# Mutating a helical minibinder against a histidine kinase

Target (a histidine kinase, possibly a single domain of it): MNLGELVKKKGAEVFSVKAKNTVATALVAMNEKHIGAMLVLDEEGKLAGIITERDLLMVCHKCGEVKYVHELMTAKDKLFCLNPKDSIQDAMKLMTSKKVRHLPILEGDALVGIVSIGDIVKELLEEVEQENKYLNEYITGQNI

Starting binder (84 residues): QNNLEIIEELLELLKDSIQLRKALRKLAKEIAKAGAAEEPEEEEEEEEKPPYDDDDDDFDDEALLKRIMGNPDVLEKLRKIVNQ

This is the structural model for those sequences.
């Protein structure tokens, strides 16, 4: 399975905020949607960066000295991104080597989605479950 | 080989994600109490209401970890899949 298929499978909705939104807006959205990161878009709808729950926790420790998403986000030129054709293994390697929990998935300038460490682990577990299903059907008298 | 180390590093990232998510939920709750979001929306969301999810914690990260750590056979099979 490639990352494009994973994004479709998990739901292709890409959660984002605007660079000019407040960090409070991003915190509420992230908490309500139960996600650990959001893509940050500029006023033209283009990718400007990523903001994560780790970012929000660090700034809130400082009592709100940072007000806007663009002041806290990881900017686009510093992002680690993958392509929809890339594999789960490619994502695992990049997450572990760069110590990141989320990867934007881009095709050229097009935003395809975002994958998280949870998405990757969930997919690996489903592969284990699929293997067990075939083994169980083999043992229990499949198709007869 | 690196594949065994990769799976262990993935699990550490997952554990970190779980802890960050719990901390963010706690922070959001404290901000709501302190009045930064002091419009509790007429209590239409009771404190026990899960947001569409039966496990409620970021759609399975903690459940994923429990399944892996509670079942050595699952962990062994994950190691094999990573080697494919």

The site is largely helical. The binder's first helix runs from the target's Met92, Thr96 and Ile117, past Arg101 and Glu53, to Leu57 and Leu27. Its second and third helices mainly meet the target helix spanning Gly118 to Asn132.

All structures here are predictions, and effects on binding are computed from them, not measured. Each step mutates the best design so far and is compared with it. Mutated residues are always the binder's.

## Step 1: positions 9 and 61

The mutations are glutamate 9 to arginine and aspartate 61 to tyrosine. Glu9 rests on the target's Thr96, while Asp61 grazes its Gly118.

The variant is predicted to bind much more weakly and is dropped. It has no reliable pose, so contacts cannot show whether the charge reversal or the added ring is responsible.

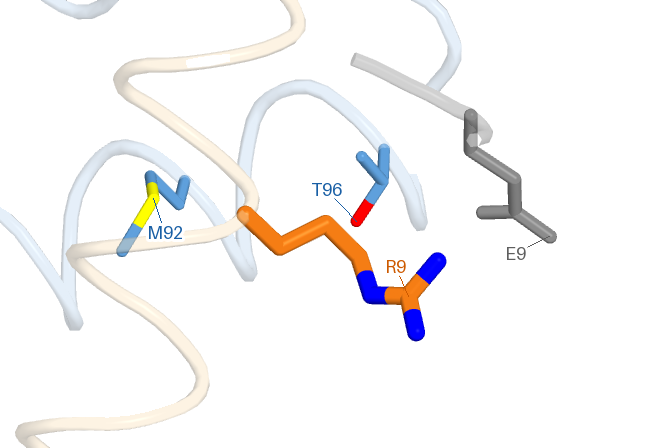
Glutamate 9 to arginine, overlaid on the earlier pose, with the old side chain gray, the new one orange and target Met92 and Thr96 blue. These views use one predicted model apiece and draw its polar contacts as dashes; the description keeps to bonds found in a majority of the models.

## Step 2: positions 17 and 60

Serine 17 to glutamate comes with aspartate 60 to tryptophan. Ser17 lightly touches the target's Glu53, Arg101 and Ile117; Asp60 has no lasting contact.

Together they are predicted to impair binding severely and are discarded. Glu17 packs against the target's Arg101 and Ile117 and hydrogen-bonds to its His102, while Trp60 reaches its Lys122. However, Glu17 also sits near the target's Glu53, and repulsion between the carboxylates may outweigh those gains.

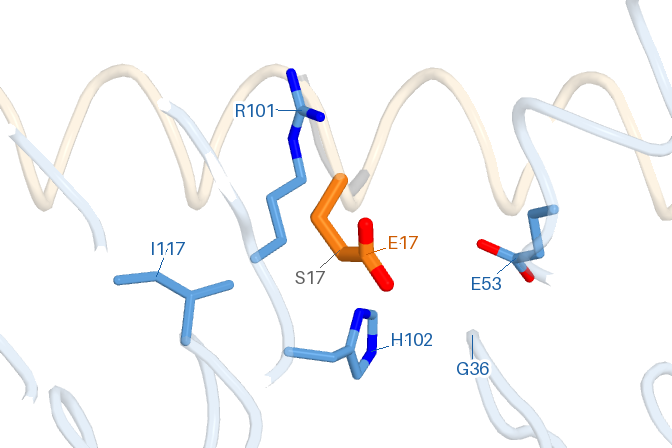
Serine 17 to glutamate near target Glu53, Arg101, His102 and Ile117.

## Step 3: positions 14, 24, 27 and 82

This step takes leucine 14 to methionine, leucine 24 to arginine, leucine 27 to glutamate and valine 82 to isoleucine. On the target, Leu14 contacts Ile117 and Val121; Leu24 contacts Leu27, Met30, Glu53, Leu56 and Leu57; the binder's Leu27 contacts Leu27 and Cys60; and Val82 contacts Met92.

Much weaker binding is predicted, with no dependable placement, and the set is dropped. Charges at 24 and 27 probably suit this mostly nonpolar patch poorly.

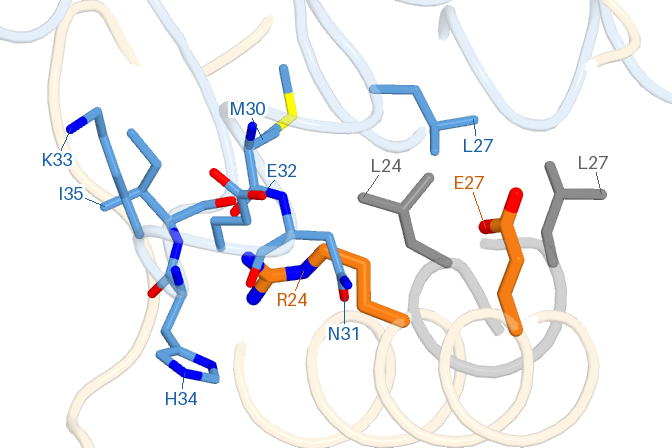
Leucine 24 to arginine and leucine 27 to glutamate, overlaid on the earlier pose near target Leu27, Met30 and Asn31.

## Step 4: positions 13 and 74

The mutations are leucine 13 to alanine and valine 74 to glutamine. Leu13 nestles among the target's Met95, Thr96, Lys99, Arg101 and Ile117; Val74 skims its Leu125 and Val128.

The pair is predicted to impair binding greatly and is not kept. The model finds no convincing complex, plausibly because alanine leaves the space around position 13 unfilled.

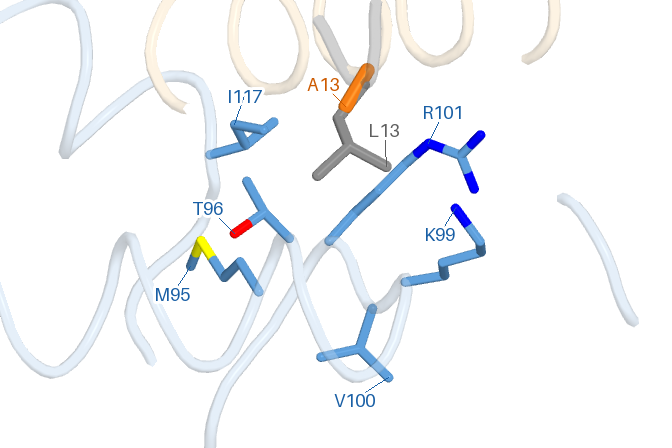
Leucine 13 to alanine among target Met95, Thr96, Lys99, Arg101 and Ile117.

## Step 5: positions 13, 14, 56 and 61

Leucine 13 to methionine and leucine 14 to valine accompany aspartate 56 to serine and aspartate 61 to serine. Both leucines press on the target's Ile117, while the aspartates brush its His34 and Gly118, respectively.

This design is predicted to bind far more weakly and is dropped. Its pose is uncertain, but both replacements for leucine are hydrophobic, so shape may matter here too.

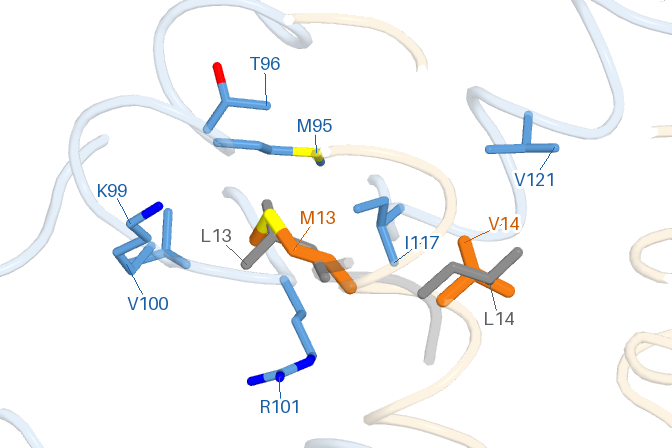
Leucine 13 to methionine and leucine 14 to valine near target Met95, Ile117 and Val121.

## Step 6: positions 6 and 28

Isoleucine 6 to tyrosine is paired with alanine 28 to serine. Ile6 grazes the target's Met92, Lys93 and Thr96, and Ala28 lies against its Asn31.

Weaker binding is predicted, so neither stays. Ser28 hydrogen-bonds to the target's Asn31 and touches its Leu27, while Tyr6 merely brushes Thr96. The binder's Leu27 and Leu64 lose packing on the target's Leu27 and Val121, which may cost more than the hydrogen bond returns.

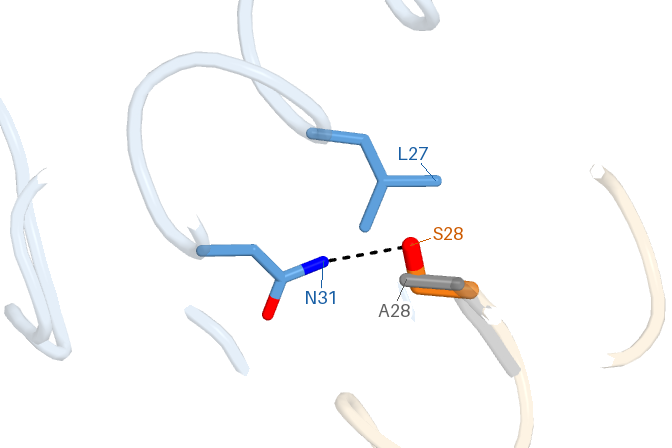
Alanine 28 to serine beside target Leu27 and Asn31.

## Step 7: positions 23, 28, 64 and 68

The mutations are alanine 23 to phenylalanine, alanine 28 to tyrosine, leucine 64 to isoleucine and isoleucine 68 to leucine. The alanines meet the target's Leu57 and Asn31, respectively. Leu64 covers its Gly118, Val121 and Lys122, and Ile68 its Leu125.

The combination is predicted to impair binding badly and is discarded. No trustworthy pose emerges; rigid rings may crowd the alanine sites, or altered branching may disturb the second helix.

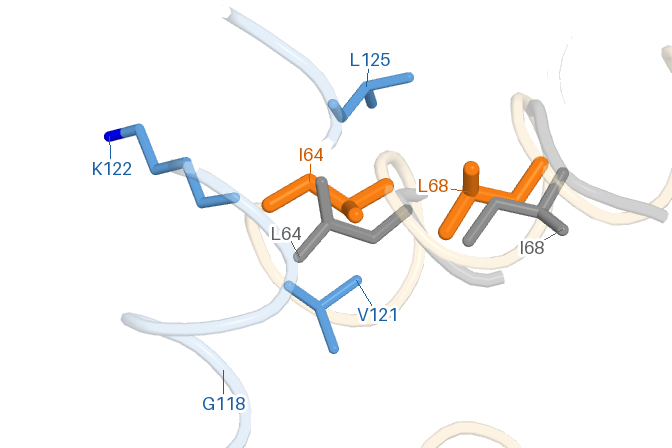
Leucine 64 to isoleucine and isoleucine 68 to leucine near target Val121, Lys122 and Leu125.

## Step 8: positions 6, 13, 51 and 61

This step combines isoleucine 6 to leucine, leucine 13 to tyrosine, proline 51 to serine and aspartate 61 to lysine. Only Leu13 packs firmly, around the target's Met95 and Ile117.

The variant is predicted to bind much more weakly and is dropped. Its position on the target is unresolved, though tyrosine may be too large for the leucine's place.

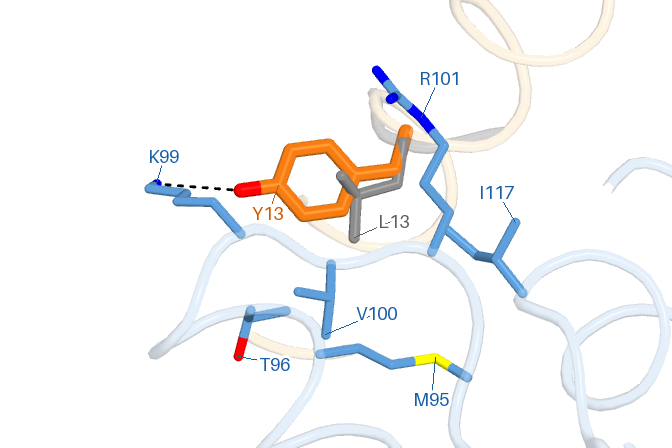
Leucine 13 to tyrosine among target Met95, Lys99, Arg101 and Ile117.

## Step 9: positions 10, 13, 24 and 25

Leucine 10 to phenylalanine joins leucine 13 to methionine, leucine 24 to glutamine and arginine 25 to asparagine. Leu10 sits on the target's Met92, Thr96 and Ile117, with Leu13 alongside. Leu24 occupies the patch at its Leu56 and Leu57, and Arg25 skims its Asn31 and His34.

Far weaker binding is predicted, and none is retained. There is no credible pose; disturbing both hydrophobic patches along the first helix is a possible cause.

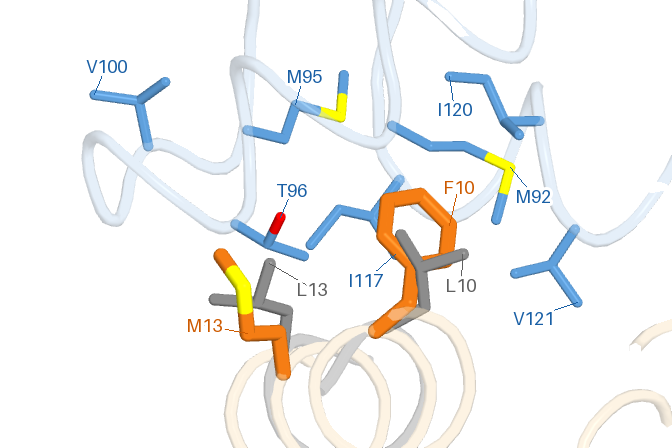
Leucine 10 to phenylalanine and leucine 13 to methionine near target Met92, Met95 and Ile117.

## Step 10: positions 10, 59, 68 and 78

The mutations are leucine 10 to histidine, phenylalanine 59 to tyrosine, isoleucine 68 to alanine and leucine 78 to methionine. On the target, Leu10 lies by Met92, Phe59 grazes Lys122, Ile68 meets Leu125, and Leu78 meets Leu124 and Val128.

They are predicted to impair binding sharply and are dropped. The complex cannot be modelled reliably, but polar His10 and small Ala68 would both reduce hydrophobic cover.

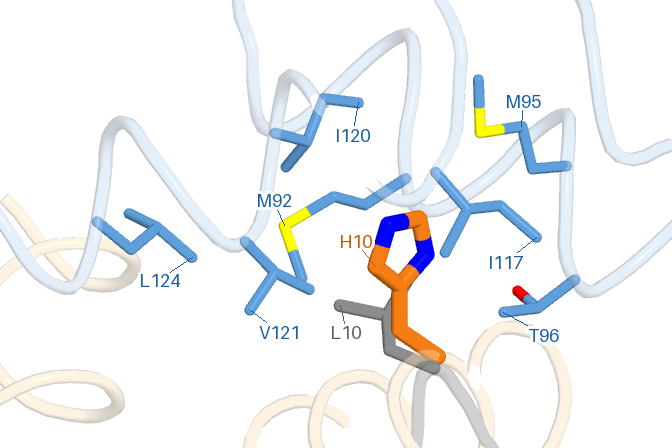
Leucine 10 to histidine near target Met92, Thr96 and Ile117.

## Step 11: positions 23, 24, 53 and 78

Alanine 23 to arginine and leucine 24 to isoleucine come with aspartate 53 to glutamate and leucine 78 to methionine. Ala23 and Leu24 share the target's Leu57, Leu78 rests on its Leu124 and Val128, and Asp53 has no stable contact.

The variant is predicted to bind more tightly and becomes the best design so far. Met78 adds the target's Leu125, Arg23 keeps Leu57, and Ile24 holds its patch except for Met30. The binder's Glu53 makes no lasting contact, and its Leu27 leaves the target's Cys60. Methionine's reach may help, though it did not rescue step 10 and no mutation is isolated.

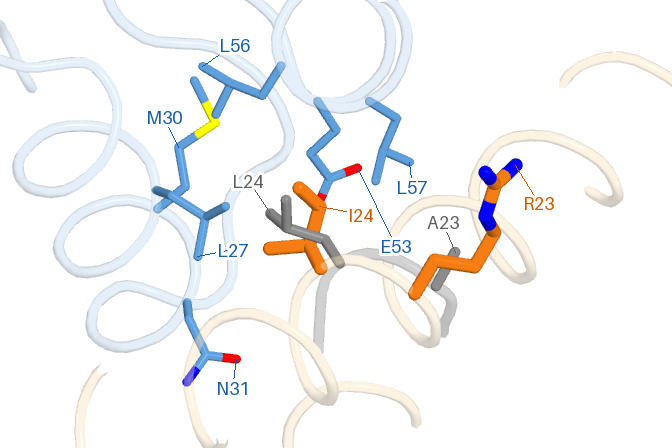
Leucine 24 to isoleucine and alanine 23 to arginine near target Leu27, Leu56 and Leu57.

## Step 12: positions 6, 13, 21 and 78

This step takes isoleucine 6 to valine, leucine 13 to phenylalanine, arginine 21 to methionine and methionine 78 to leucine. On the target, Ile6 grazes Thr96, Leu13 lies between Met95 and Arg101, and Met78 covers Leu124, Leu125 and Val128. Arg21 forms a salt bridge with target Glu53 and a hydrogen bond to the His34 backbone.

Much weaker binding is predicted, and the set is discarded. Phe13 retains only the target's Lys99 and Ile117, Met21 makes neither polar bond, and Leu78 gives up Leu125. These losses probably add up.

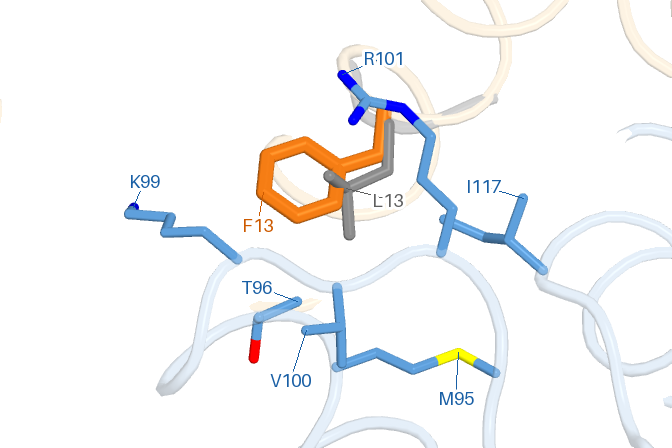
Leucine 13 to phenylalanine among target Met95, Lys99, Arg101 and Ile117.

## Step 13: positions 10 and 61

The mutations are leucine 10 to isoleucine and aspartate 61 to glutamine. Leu10 contacts the target's Met92, Thr96 and Ile117, and Asp61 brushes its Gly118.

Predicted binding is essentially unchanged, and the best design so far stands. Both replacements keep the same partners, suggesting that position 10 accepts a similar aliphatic side chain and position 61 needs no negative charge.

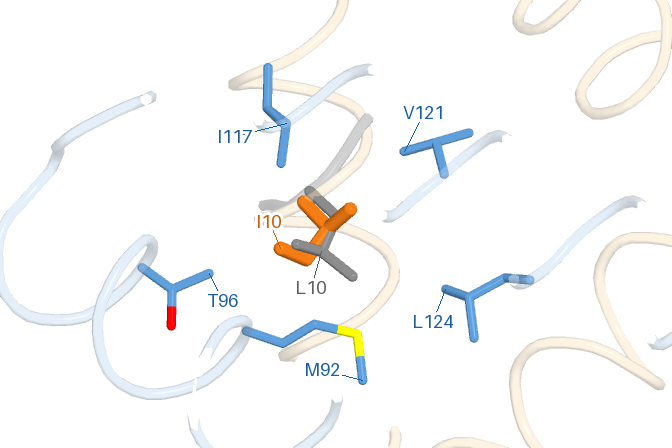
Leucine 10 to isoleucine near target Met92, Thr96 and Ile117.

## Step 14: positions 9, 10, 61 and 84

Glutamate 9 to lysine accompanies leucine 10 to phenylalanine, aspartate 61 to proline and glutamine 84 to asparagine. Glu9 and Leu10 share the target's Thr96; Asp61 and Gln84 skim its Gly118 and Glu127, respectively.

This design is predicted to bind far more weakly and is dropped. Phe10 gains the target's Met95, Ile120 and Val121 but leaves Thr96, and the binder's Leu13 loses the target's Met95, Lys99 and Arg101. The ring may displace its neighbour, while proline could unsettle the second helix.

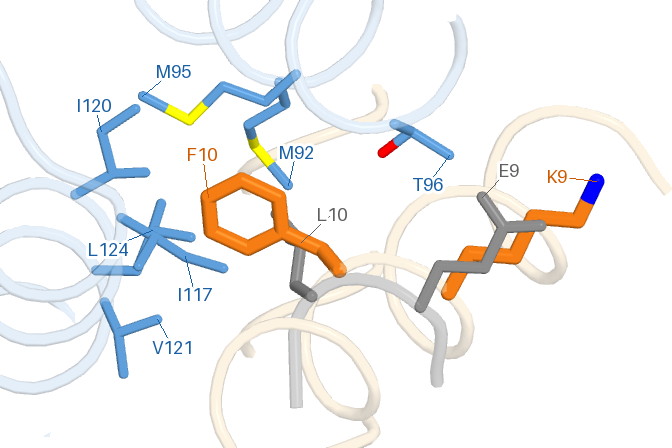
Leucine 10 to phenylalanine and glutamate 9 to lysine near target Met92, Met95, Thr96 and Ile120.

## Step 15: positions 9, 21, 67 and 68

The mutations are glutamate 9 to asparagine, arginine 21 to tryptophan, arginine 67 to tyrosine and isoleucine 68 to methionine. Arg21 and Arg67 pair with the target's Glu53 and Glu129; Glu9 and Ile68 rest on its Thr96 and Leu125.

They are predicted to impair binding greatly and are not kept. No dependable pose results, perhaps because neutral rings cannot replace the salt bridges.

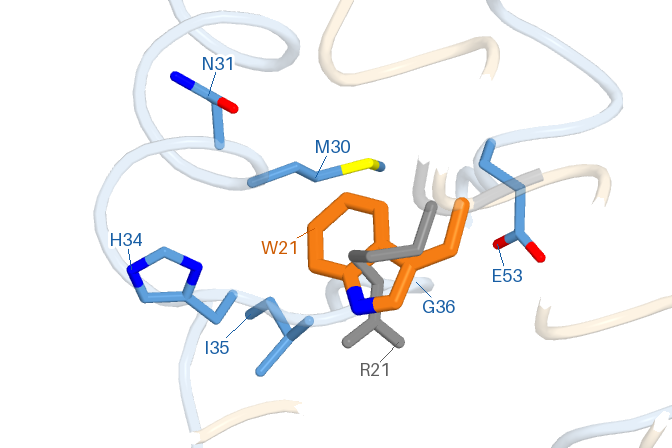
Arginine 21 to tryptophan near target His34, Ile35 and Glu53.

## Step 16: positions 10, 21, 64 and 77

This step combines leucine 10 to glutamine, arginine 21 to lysine, leucine 64 to methionine and lysine 77 to arginine. On the target, Leu10 packs by Met92, Arg21 bonds to His34 and Glu53, Leu64 covers Val121, Lys122 and Leu125, and Lys77 hydrogen-bonds to Asn132.

The variant is predicted to bind more weakly and is dropped. Gln10 hydrogen-bonds to the target's Thr96 and Met92 backbone, Arg77 trades Asn132 for a salt bridge with Glu131, and Met64 keeps leucine's partners. Lys21, though still positive, loses both polar bonds, suggesting that arginine's reach and geometry matter.

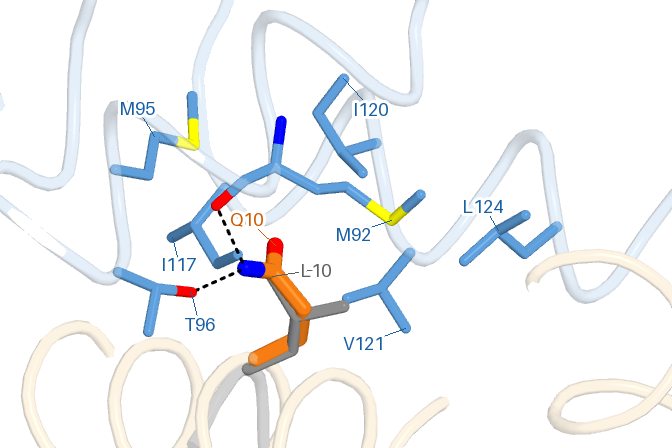
Leucine 10 to glutamine near target Met92, Thr96 and Ile117.

## Step 17: positions 6 and 64

Isoleucine 6 to methionine is paired with leucine 64 to methionine. Ile6 only grazes the target's Thr96, and Leu64 lies on its Val121, Lys122 and Leu125.

The pair is predicted to improve binding, giving a new best design so far. Met6 packs against the target's Met92 and Lys93, and Met64 adds its Gly118. Flexible, unbranched side chains may settle better here, although Met64 gained no partner in step 16 and neither mutation earns sole credit.

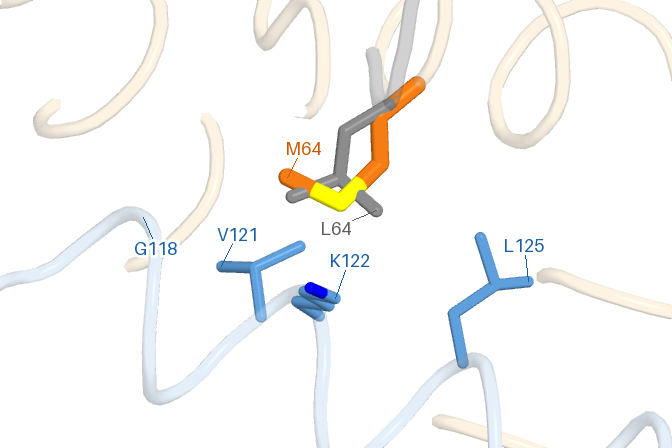
Leucine 64 to methionine beside target Gly118, Val121, Lys122 and Leu125.

## Step 18: positions 79 and 81

The mutations are arginine 79 to alanine and isoleucine 81 to lysine. Arg79 has no persistent target contact, while Ile81 leans on the target's Glu127.

Weaker binding is predicted, so both are discarded. Lys81 keeps that contact and gains a salt bridge with the target's Glu131 and a backbone hydrogen bond to its Gln89. The contacts do not explain the decline.

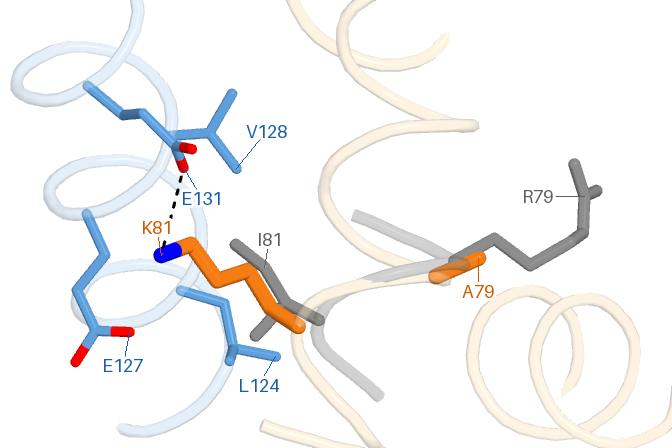
Isoleucine 81 to lysine and arginine 79 to alanine near target Glu127, Val128 and Glu131.

## Step 19: positions 13, 67, 68 and 77

Leucine 13 to tyrosine joins arginine 67 to histidine, isoleucine 68 to tryptophan and lysine 77 to threonine. On the target, Leu13 lies between Met95 and Arg101, Arg67 pairs with Glu129, Ile68 meets Leu125, and Lys77 contacts Val128 and Asn132.

The variant is predicted to bind much more weakly and is dropped. Its pose is unreliable; bulky rings and lost polar bonds could both contribute.

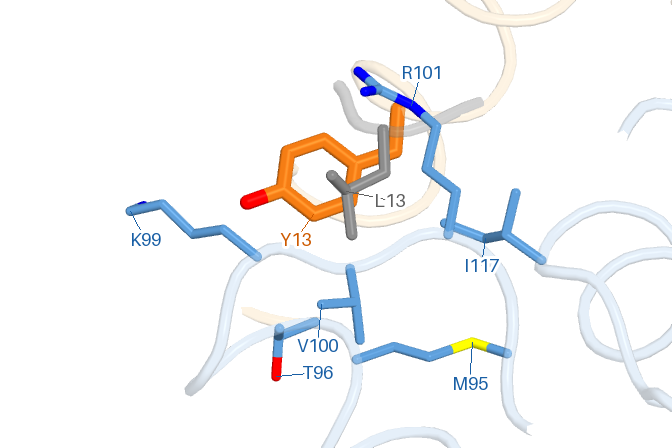
Leucine 13 to tyrosine near target Met95, Thr96, Arg101 and Ile117.

## The final design

The best design overall comes from step 17: QNNLEMIEELLELLKDSIQLRKRIRKLAKEIAKAGAAEEPEEEEEEEEKPPYEDDDDDFDDEAMLKRIMGNPDVLEKMRKIVNQ

It carries Arg23, Ile24, Glu53 and Met78 from step 11, plus Met6 and Met64. It is predicted to bind much more tightly than the starting binder, with a confidently modelled interface.

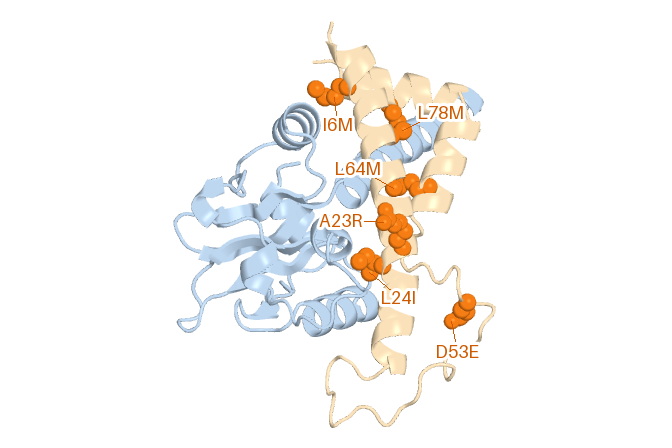
The final complex, with the target pale blue, the binder pale orange and side chains that differ from the start as orange spheres.

## What this target wants from a binder

The predictions favor medium-sized aliphatic side chains along the binder's first helix: Leu10, Leu13 and Leu14 around the target's Ile117, and Leu20 and Ile24 around its Leu57. Isoleucine also serves at 10. Every variant replacing Leu13 is predicted to bind far more weakly, although each carries other mutations.

They also favor flexible hydrophobic cover, with binder Met6 on the target's Met92, and Met64, Ile68 and Met78 around its Leu125. The preferred polar contacts are binder Arg21 with the target's Glu53 and His34 backbone, Asp16 with Arg101, Arg67 with Glu129, and Lys77 with Asn132.

Since mutations come in groups, the cautions are inferences. The predictions argue against aromatic rings at binder positions 10 and 13, polar side chains at 10 and 24, a carboxylate at 17, and replacing Arg21. New hydrogen bonds or salt bridges do not by themselves ensure tighter predicted binding; the favored designs preserve the main hydrophobic contacts and extend them modestly.